Researcher: How does this minibinder sit on its target, thioredoxin?

Target: MEVNDKNFNEEIIESKIPVLIEFWASWCIPCKTIDYLLKELDEEYNGRIKIAKLNIDRNRITPRNYEVTGIPTFLTFKNGEIKEKIVGAQTKQNLIKLIDSVLK

Starting binder: ENLITRLFKYYIPKFQEAFDNGESKSTLKKIFKEFLRDVFGLDEQEFETVLEYHGSSPQAILNRMKVFWKQYKKYN

Backbone model:
């Protein structure tokens, strides 16, 4: 799901389930492949993880607050607390590992 | 050869030559802006975000153009 600076707290911090969020932009060549992988994983995890994304061209506050300096960047959250931050394109296997880690 | 590949092969040497010839920062940024518009369809706000994340010096721009080319070849 797409989130923005206005709804980040409600959708990510206040989420009742763990969250994986991708920071992306339209000029990010790897992000197209990542978006496809995240869609597949969203279906495979069937509501156990909330998968969100935030566009850095349109949102200036949240990327700064989490020191997002490159794209793609992935953050995981559980109970409103950041758990992991990974920068750069990731394989499906690495995304699975990231999700499984926050689900523990 | 597709259009996007031709644009990379046009703009990267064009930027490199202008940079080597000592053209102004504003000229170099204009070339990069046209590159981003033609390859990615970016607007002014998106162009400014690219500069913010990757730097606005001529060398930083050239490096970013080359990174984009490498990524394009890998994912396409």
């Amino acid at each position: 799901m797409e989130v923005n600076d206005k709804n980040f707290n409600e959708e990510i911090i206040e989420s009742k389930i763990p969250v994986l969020i991708e920071f992306w932009a339209s000029w990010c060549i790897p992000c197209k492949t990542i978006d496809y992988l995240l869609k597949e994983l969203d279906e495979e995890y069937n509501g156990r993880i909330k998968i969100a994304k935030l566009n850095i061209d349109r949102n200036r506050i949240t990327p700064r607050n989490y020191e997002v300096t490159g794209i793609p960047t992935f953050l995981t959250f559980k109970n409103g607390e950041i758990k992991e931050k990974i920068v750069g394109a990731q394989t499906k296997q690495n995304l699975i590992k990231l999700i499984d880690s926050v689900l523990k | 050869e597709n259009l996007i590949t031709r644009l990379f092969k046009y703009y990267i040497p064009k930027f490199q030559e202008a940079f080597d010839n000592g053209e102004s920062k504003s000229t170099l940024k204009k070339i990069f802006k046209e590159f981003l518009r033609d390859v990615f369809g970016l607007d002014e706000q998106e162009f400014e975000t690219v500069l913010e994340y990757h730097g606005s010096s001529p060398q930083a721009i050239l490096n970013r153009m080359k990174v984009f080319w490498k990524q394009y070849k890998k994912y396409n």

Modeller: All structures and outcomes here are predictions, untested by experiment. The binder surrounds the target's Trp27 with Phe40, Leu42, Val50, Tyr53, His54 and Phe68. Its fourth helix lays Gln71 and Tyr75 against the target's Ile29 and Pro30. Its third helix supplies a polar edge, where Gln45, Glu46, Thr49 and Glu52 meet the target's Ser26, Asp57, Arg58 and Arg60. This design is the incumbent until a variant outranks it.

Researcher: What happens with Glu46 to Lys, Pro58 to Ala and Gln71 to Glu in the binder?

Modeller: Predicted binding is greatly reduced, and no reliable pose emerges. Glu46 in the incumbent hydrogen bonds to the target's Ser26 despite lying near the like-charged Asp57. Lysine might suit that charge, but could forfeit the bond. Binder Pro58 has no lasting contact, while Gln71 rests on the target's Ile29 and Pro30. No single edit can be blamed.

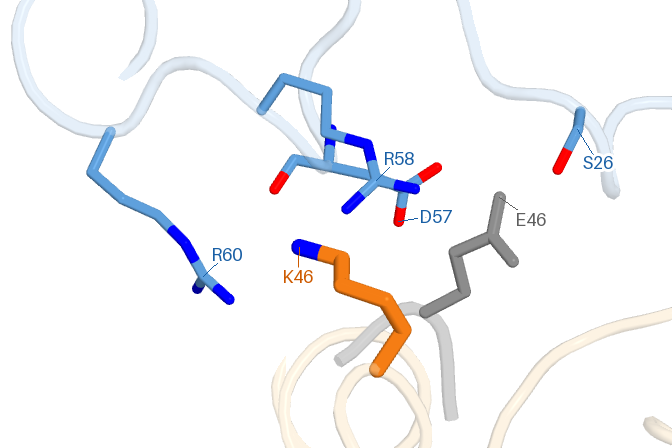
Glu46 to Lys overlaid on the incumbent's pose near target Ser26 and Asp57, with the old side chain gray, the new orange and target residues blue. Each close-up shows one of several predicted models, with close polar atoms joined by dashes; the text goes by what most predictions agree on, which may be fewer bonds.

Researcher: And Asp43 to Trp, Glu52 to Gln and Tyr53 to Phe?

Modeller: This ranks far worse, with no dependable placement. Asp43 and Glu52 form salt bridges with the target's Arg58 and Arg60 respectively, which neutral replacements cannot do. Tyr53, lying against the target's Trp27, Ile56 and Thr69, also loses its hydroxyl.

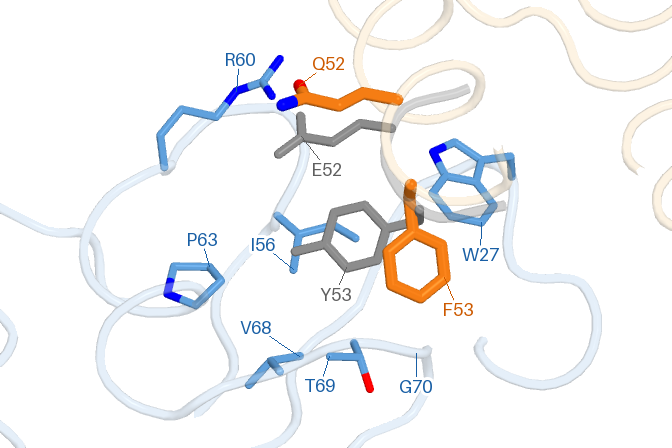
Tyr53 to Phe and Glu52 to Gln, overlaid near target Trp27, Ile56 and Arg60.

Researcher: What about Leu42 to Phe, Phe68 to Val and Tyr75 to Lys?

Modeller: Predicted binding falls sharply, and the pose is uncertain. Leu42 and Phe68 both touch the target's Trp27, so enlarging one and shrinking the other may spoil the fit. Lysine replaces the ring covering the target's Ile29, Pro30 and Thr33 with a charged chain.

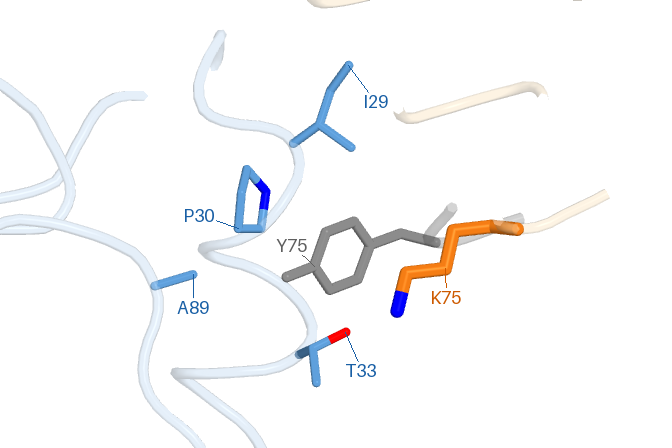
Tyr75 to Lys, overlaid near target Ile29, Pro30 and Thr33.

Researcher: How do Thr49 to Arg, Val50 to Glu and Tyr75 to Met fare?

Modeller: They rank far worse and yield no trustworthy pose. Thr49 hydrogen bonds to the target's Asp57 and Arg60, where a long, positive arginine may not fit. Glutamate puts charge where Val50 meets the target's Trp27, and methionine lacks Tyr75's flat face.

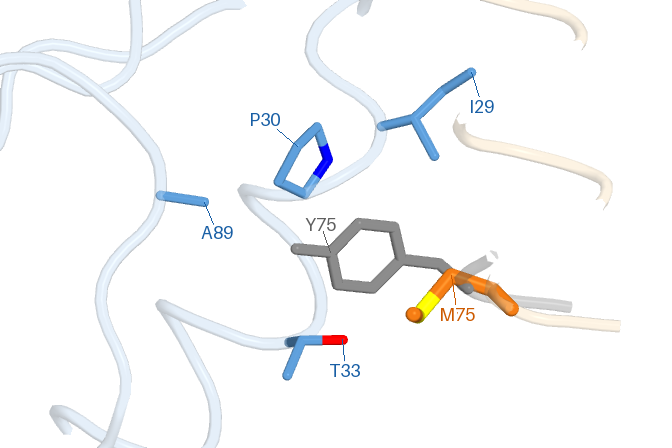
Tyr75 to Met, overlaid near target Ile29, Pro30 and Thr33.

Researcher: What of His54 to Tyr, Pro58 to Ala and Gln71 to Glu?

Modeller: Predicted binding is improved, and this variant becomes the incumbent. His54 touches only the target's Trp27; tyrosine keeps that contact, reaches the target's Gly70 and hydrogen bonds to the backbone of its Ile71. Binder Ala58 makes no lasting contact, and Glu71 keeps glutamine's partners. Tyr53 shifts from the target's Trp27 to its Val68. Tyr54's reach is the likeliest explanation, though it is not tested alone. The other two edits, seen earlier alongside Lys46, are tolerated here.

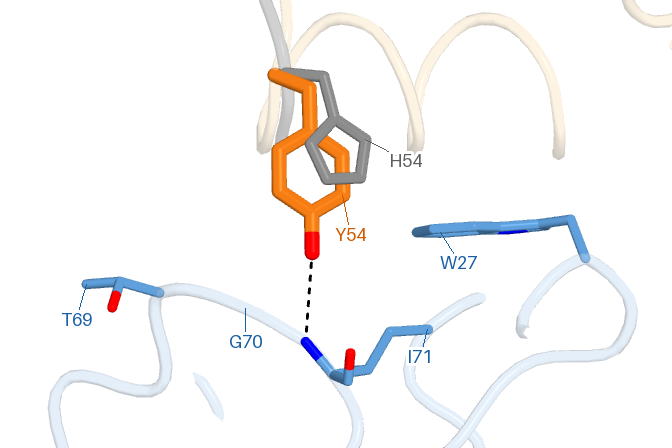
His54 to Tyr beside target Trp27, Gly70 and Ile71.

Researcher: From there, what about Asp43 to Leu, Tyr53 to Phe and Tyr72 to Trp?

Modeller: The variant ranks far worse, without a credible pose. Asp43 now only grazes the target's Arg58, as Tyr72 does its Ile29. Tyr53 sits against the target's Ile56, Val68 and Thr69. Phenylalanine there again accompanies a large drop, so the hydroxyl may matter, though Asp43 changes both times too.

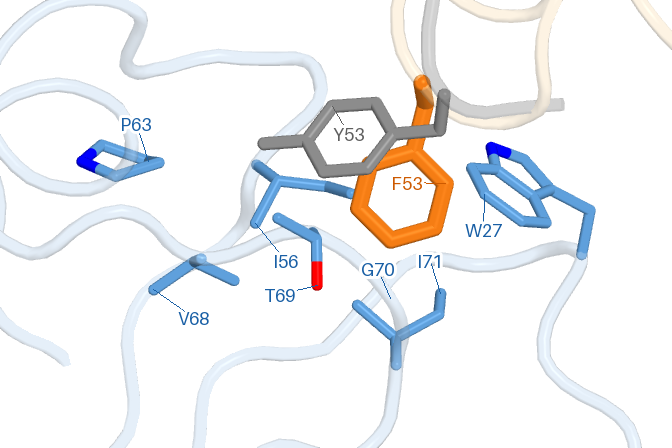
Tyr53 to Phe, overlaid near target Ile56, Val68 and Thr69.

Researcher: And Phe40 to Leu, Tyr53 to Leu and Glu71 to Asp?

Modeller: Predicted binding is reduced. Leu40 keeps the target's Ile29 but loses its Trp27. Leu53 gives up the target's Ile56 and Val68, keeping Thr69 and picking up Trp27, which binder Glu46 now touches too. Asp71 retains glutamate's contacts. The leucines plausibly fill less of the space than the rings do.

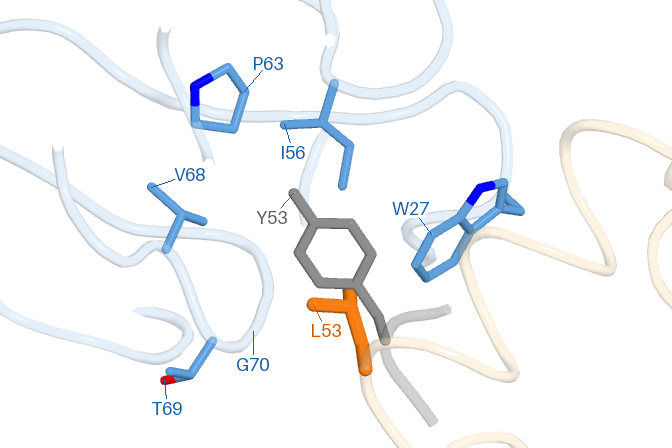
Tyr53 to Leu among target Trp27, Ile56, Val68 and Thr69.

Researcher: What do Leu42 to Asn, Glu46 to Asp and Val50 to Ala do?

Modeller: They rank far worse, leaving the placement unresolved. Leu42 and Val50 give the target's Trp27 nonpolar cover, which polar asparagine and small alanine would thin. Aspartate keeps Glu46's charge but may be too short to reach the target's Ser26.

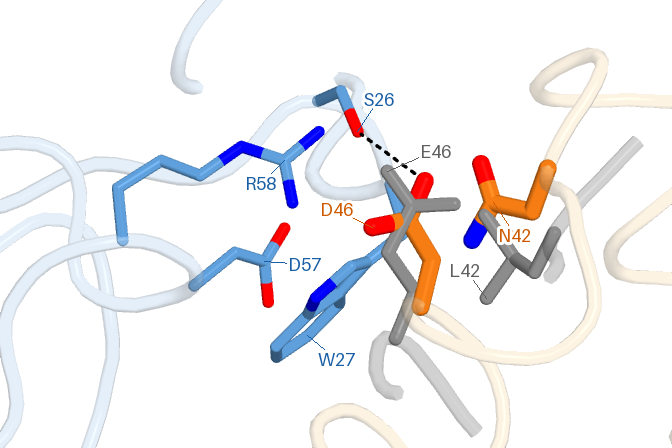
Glu46 to Asp and Leu42 to Asn near target Ser26, Trp27 and Asp57.

Researcher: How about Gln45 to Glu, Val50 to Phe and Tyr72 to Trp?

Modeller: Predicted binding drops steeply, with no convincing pose. Gln45 hydrogen bonds to the backbone of the target's Asp57; glutamate loses the amide donor and brings like charge. Phenylalanine may crowd the target's Trp27 where valine fits, and tryptophan adds bulk at the interface's fringe.

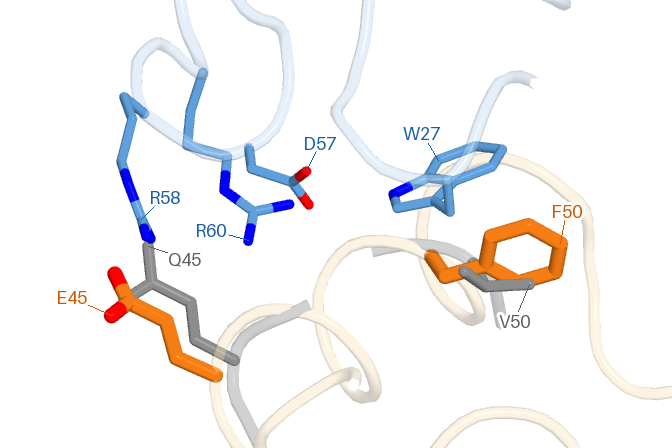
Gln45 to Glu and Val50 to Phe, overlaid near target Trp27 and Asp57.

Researcher: What about Phe40 to Ile, Tyr53 to Leu and Asn76 to Ile?

Modeller: This ranks far worse, and no pose is well supported. Leu53 still allows a pose in the earlier variant, so it is unlikely to be the whole cause. Branched isoleucine may replace Phe40 poorly against the target's Trp27 and Ile29. Asn76 only brushes the latter.

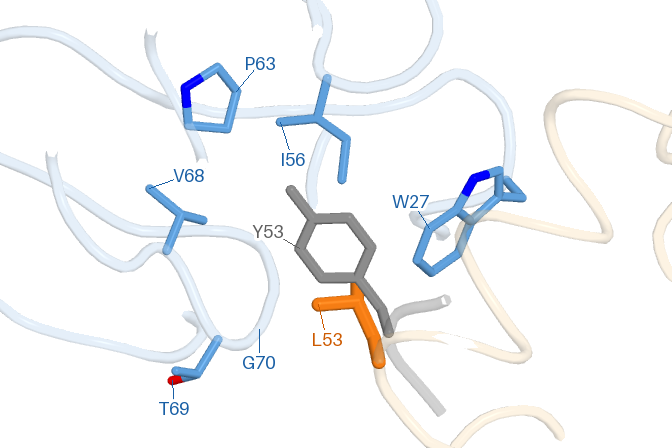
Tyr53 to Leu near target Trp27, Ile56 and Thr69.

Researcher: And Glu52 to Trp, Tyr53 to Met and Tyr75 to Gln?

Modeller: Predicted binding is greatly reduced, although a pose remains. Trp52 trades salt bridges with the target's Arg60 and Arg64 for packing on Arg64. Met53 keeps tyrosine's partners and adds the target's Gly70 and Ile71. Gln75 keeps the target's Ile29 and hydrogen bonds to its Thr33, but leaves Pro30. Binder Gln45 gains a backbone hydrogen bond with the target's Arg60. With gains as well as losses, the contacts do not explain so large a drop.

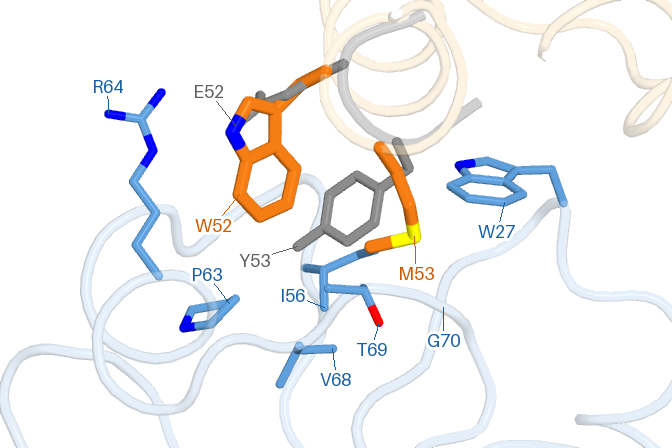
Tyr53 to Met and Glu52 to Trp near target Ile56, Arg64 and Val68.

Researcher: How do Phe19 to Leu, Glu52 to Tyr and Trp69 to Tyr fare?

Modeller: The variant ranks better and takes over as the incumbent. Tyr52 gives up both salt bridges, but lies against the target's Arg64 and hydrogen bonds to it. Tyrosine suits arginine by offering a ring face and a hydroxyl together. Tyr53 loses the target's Val68. Binder positions 19 and 69 make no lasting target contact before or after, but could influence the fold, so the credit cannot be assigned.

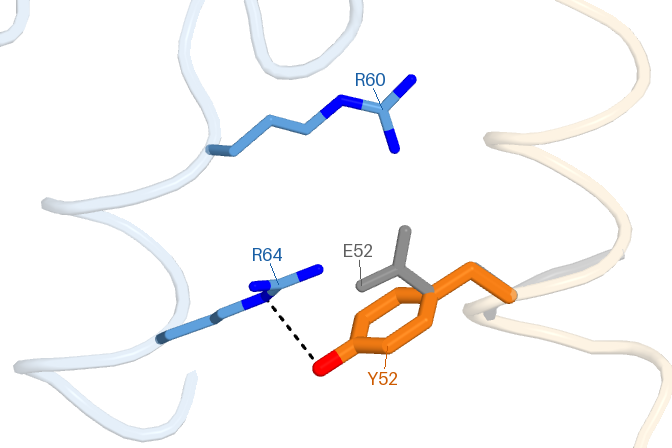
Glu52 to Tyr beside target Arg60 and Arg64.

Researcher: On that design, what of Phe40 to Tyr, Tyr54 to Phe and Tyr75 to Ser?

Modeller: Predicted binding is much reduced, with no reliable pose. Phe54 cannot make tyrosine's hydrogen bond to the backbone of the target's Ile71. Tyr40 adds a hydroxyl by the target's Trp27 and Ile29, while serine is probably too small to span its Ile29, Pro30 and Thr33.

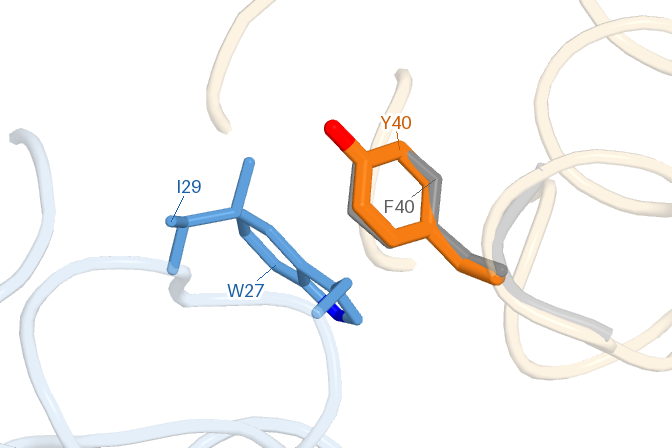
Phe40 to Tyr, overlaid near target Trp27 and Ile29.

Researcher: And Tyr53 to Arg, Tyr54 to Phe and Glu71 to Tyr?

Modeller: These rank far worse, and the placement is uncertain. Arginine brings charge to where Tyr53 meets the target's Ile56 and Thr69. The Tyr54 hydroxyl goes again, and a bulky ring replaces Glu71 against the target's Ile29 and Pro30. Any could contribute.

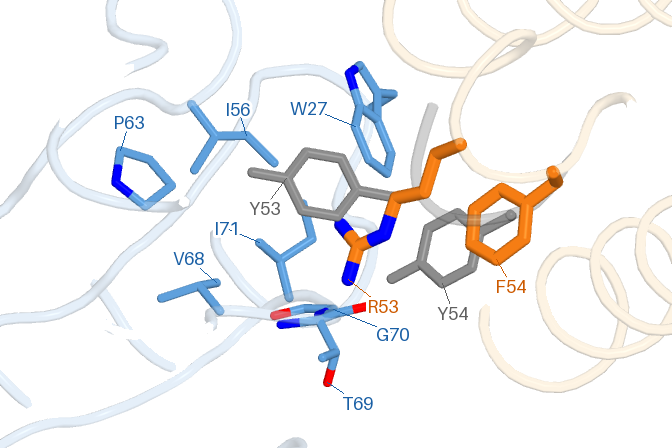
Tyr53 to Arg and Tyr54 to Phe, overlaid near target Ile56, Thr69 and Ile71.

Researcher: What about Phe68 to Asn, Glu71 to Lys and Tyr72 to Phe?

Modeller: Predicted binding falls a long way, without a dependable pose. Phe68 spans the target's Trp27 and Ile29, hydrophobic surface that asparagine would probably cover poorly. Lys71 reverses a neighbouring charge, and the peripheral Tyr72 loses its hydroxyl.

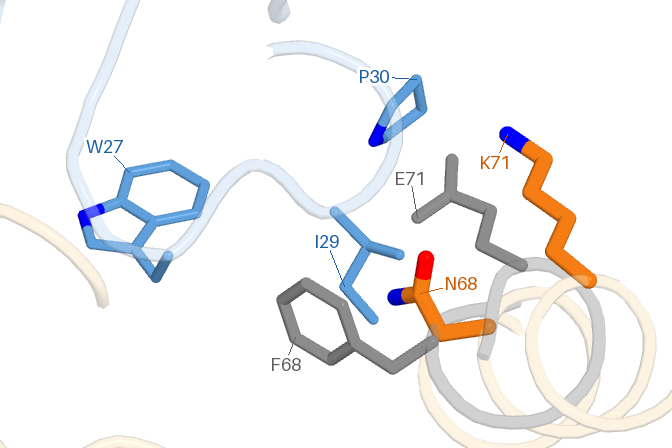
Phe68 to Asn and Glu71 to Lys, overlaid near target Trp27, Ile29 and Pro30.

Researcher: How about Thr49 to Val, Phe68 to Asn and Tyr75 to Asn?

Modeller: The variant ranks far worse and has no credible pose. Valine matches threonine's shape but lacks the hydroxyl for bonding to the target's Asp57 and Arg60. The asparagines remove two rings from the target's Ile29.

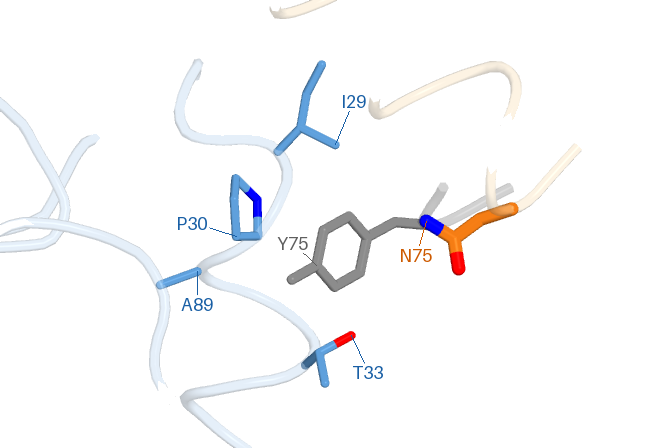
Tyr75 to Asn, overlaid near target Ile29, Pro30 and Thr33.

Researcher: And Glu46 to Asp, Thr49 to Leu and Glu71 to Tyr?

Modeller: Predicted binding is greatly reduced, leaving the pose unresolved. Shortening Glu46 and removing Thr49's hydroxyl may undo the hydrogen bonds to the target's Ser26, Asp57 and Arg60 together. Tyr71 again adds bulk by the target's Pro30.

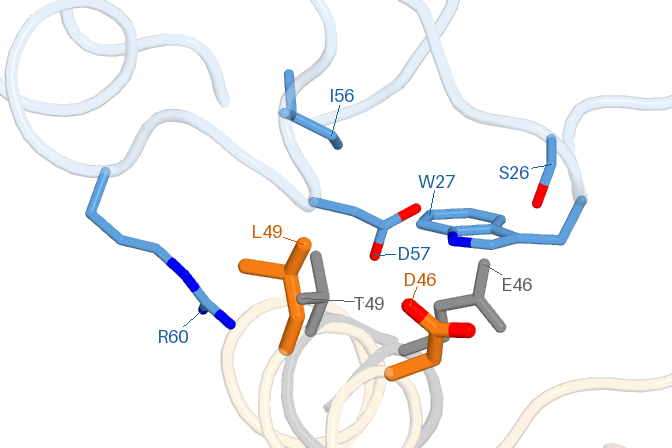
Thr49 to Leu and Glu46 to Asp, overlaid near target Ser26, Asp57 and Arg60.

Researcher: Which design comes out best overall?

Modeller: The incumbent, carrying Phe19 to Leu, Glu52 to Tyr, His54 to Tyr, Pro58 to Ala, Trp69 to Tyr and Gln71 to Glu. It ranks far better than the start, with a confidently predicted interface.

Final binder: ENLITRLFKYYIPKFQEALDNGESKSTLKKIFKEFLRDVFGLDEQEFETVLYYYGSSAQAILNRMKVFYKEYKKYN

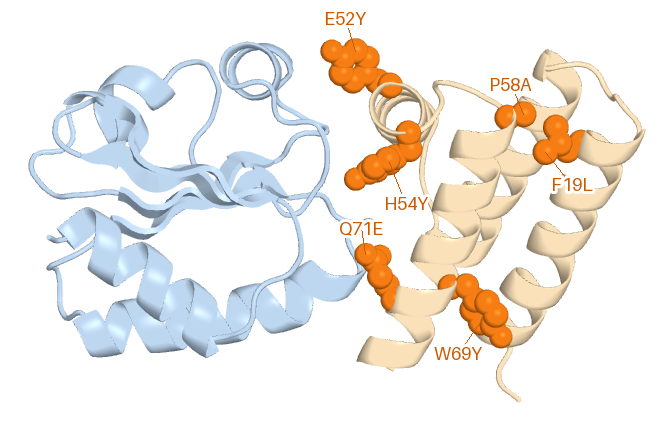
The final complex, with the target pale blue, the binder pale orange and side chains that differ from the start as orange spheres.

Researcher: So what does this target want from a binder?

Modeller: The predictions favor close nonpolar cover for the target's Trp27, Ile29 and Pro30: rings at binder positions 40, 68 and 75, with aliphatic Leu42 and Val50. Glutamate at binder position 71 is accepted beside them. They also favor three binder tyrosines: Tyr52 against the target's Arg64, Tyr53 on its Ile56 and Thr69, and Tyr54 reaching the backbone of its Ile71. On the polar edge, they favor the binder's Gln45, Glu46 and Thr49, which hydrogen bond to the target's Ser26, Asp57 and Arg60.

They disfavor shrinking those rings, putting charge or ill-fitting bulk against the target's Trp27, and stripping hydroxyls from binder positions 49, 53 and 54. Every variant combines edits, so these preferences are inferences from patterns.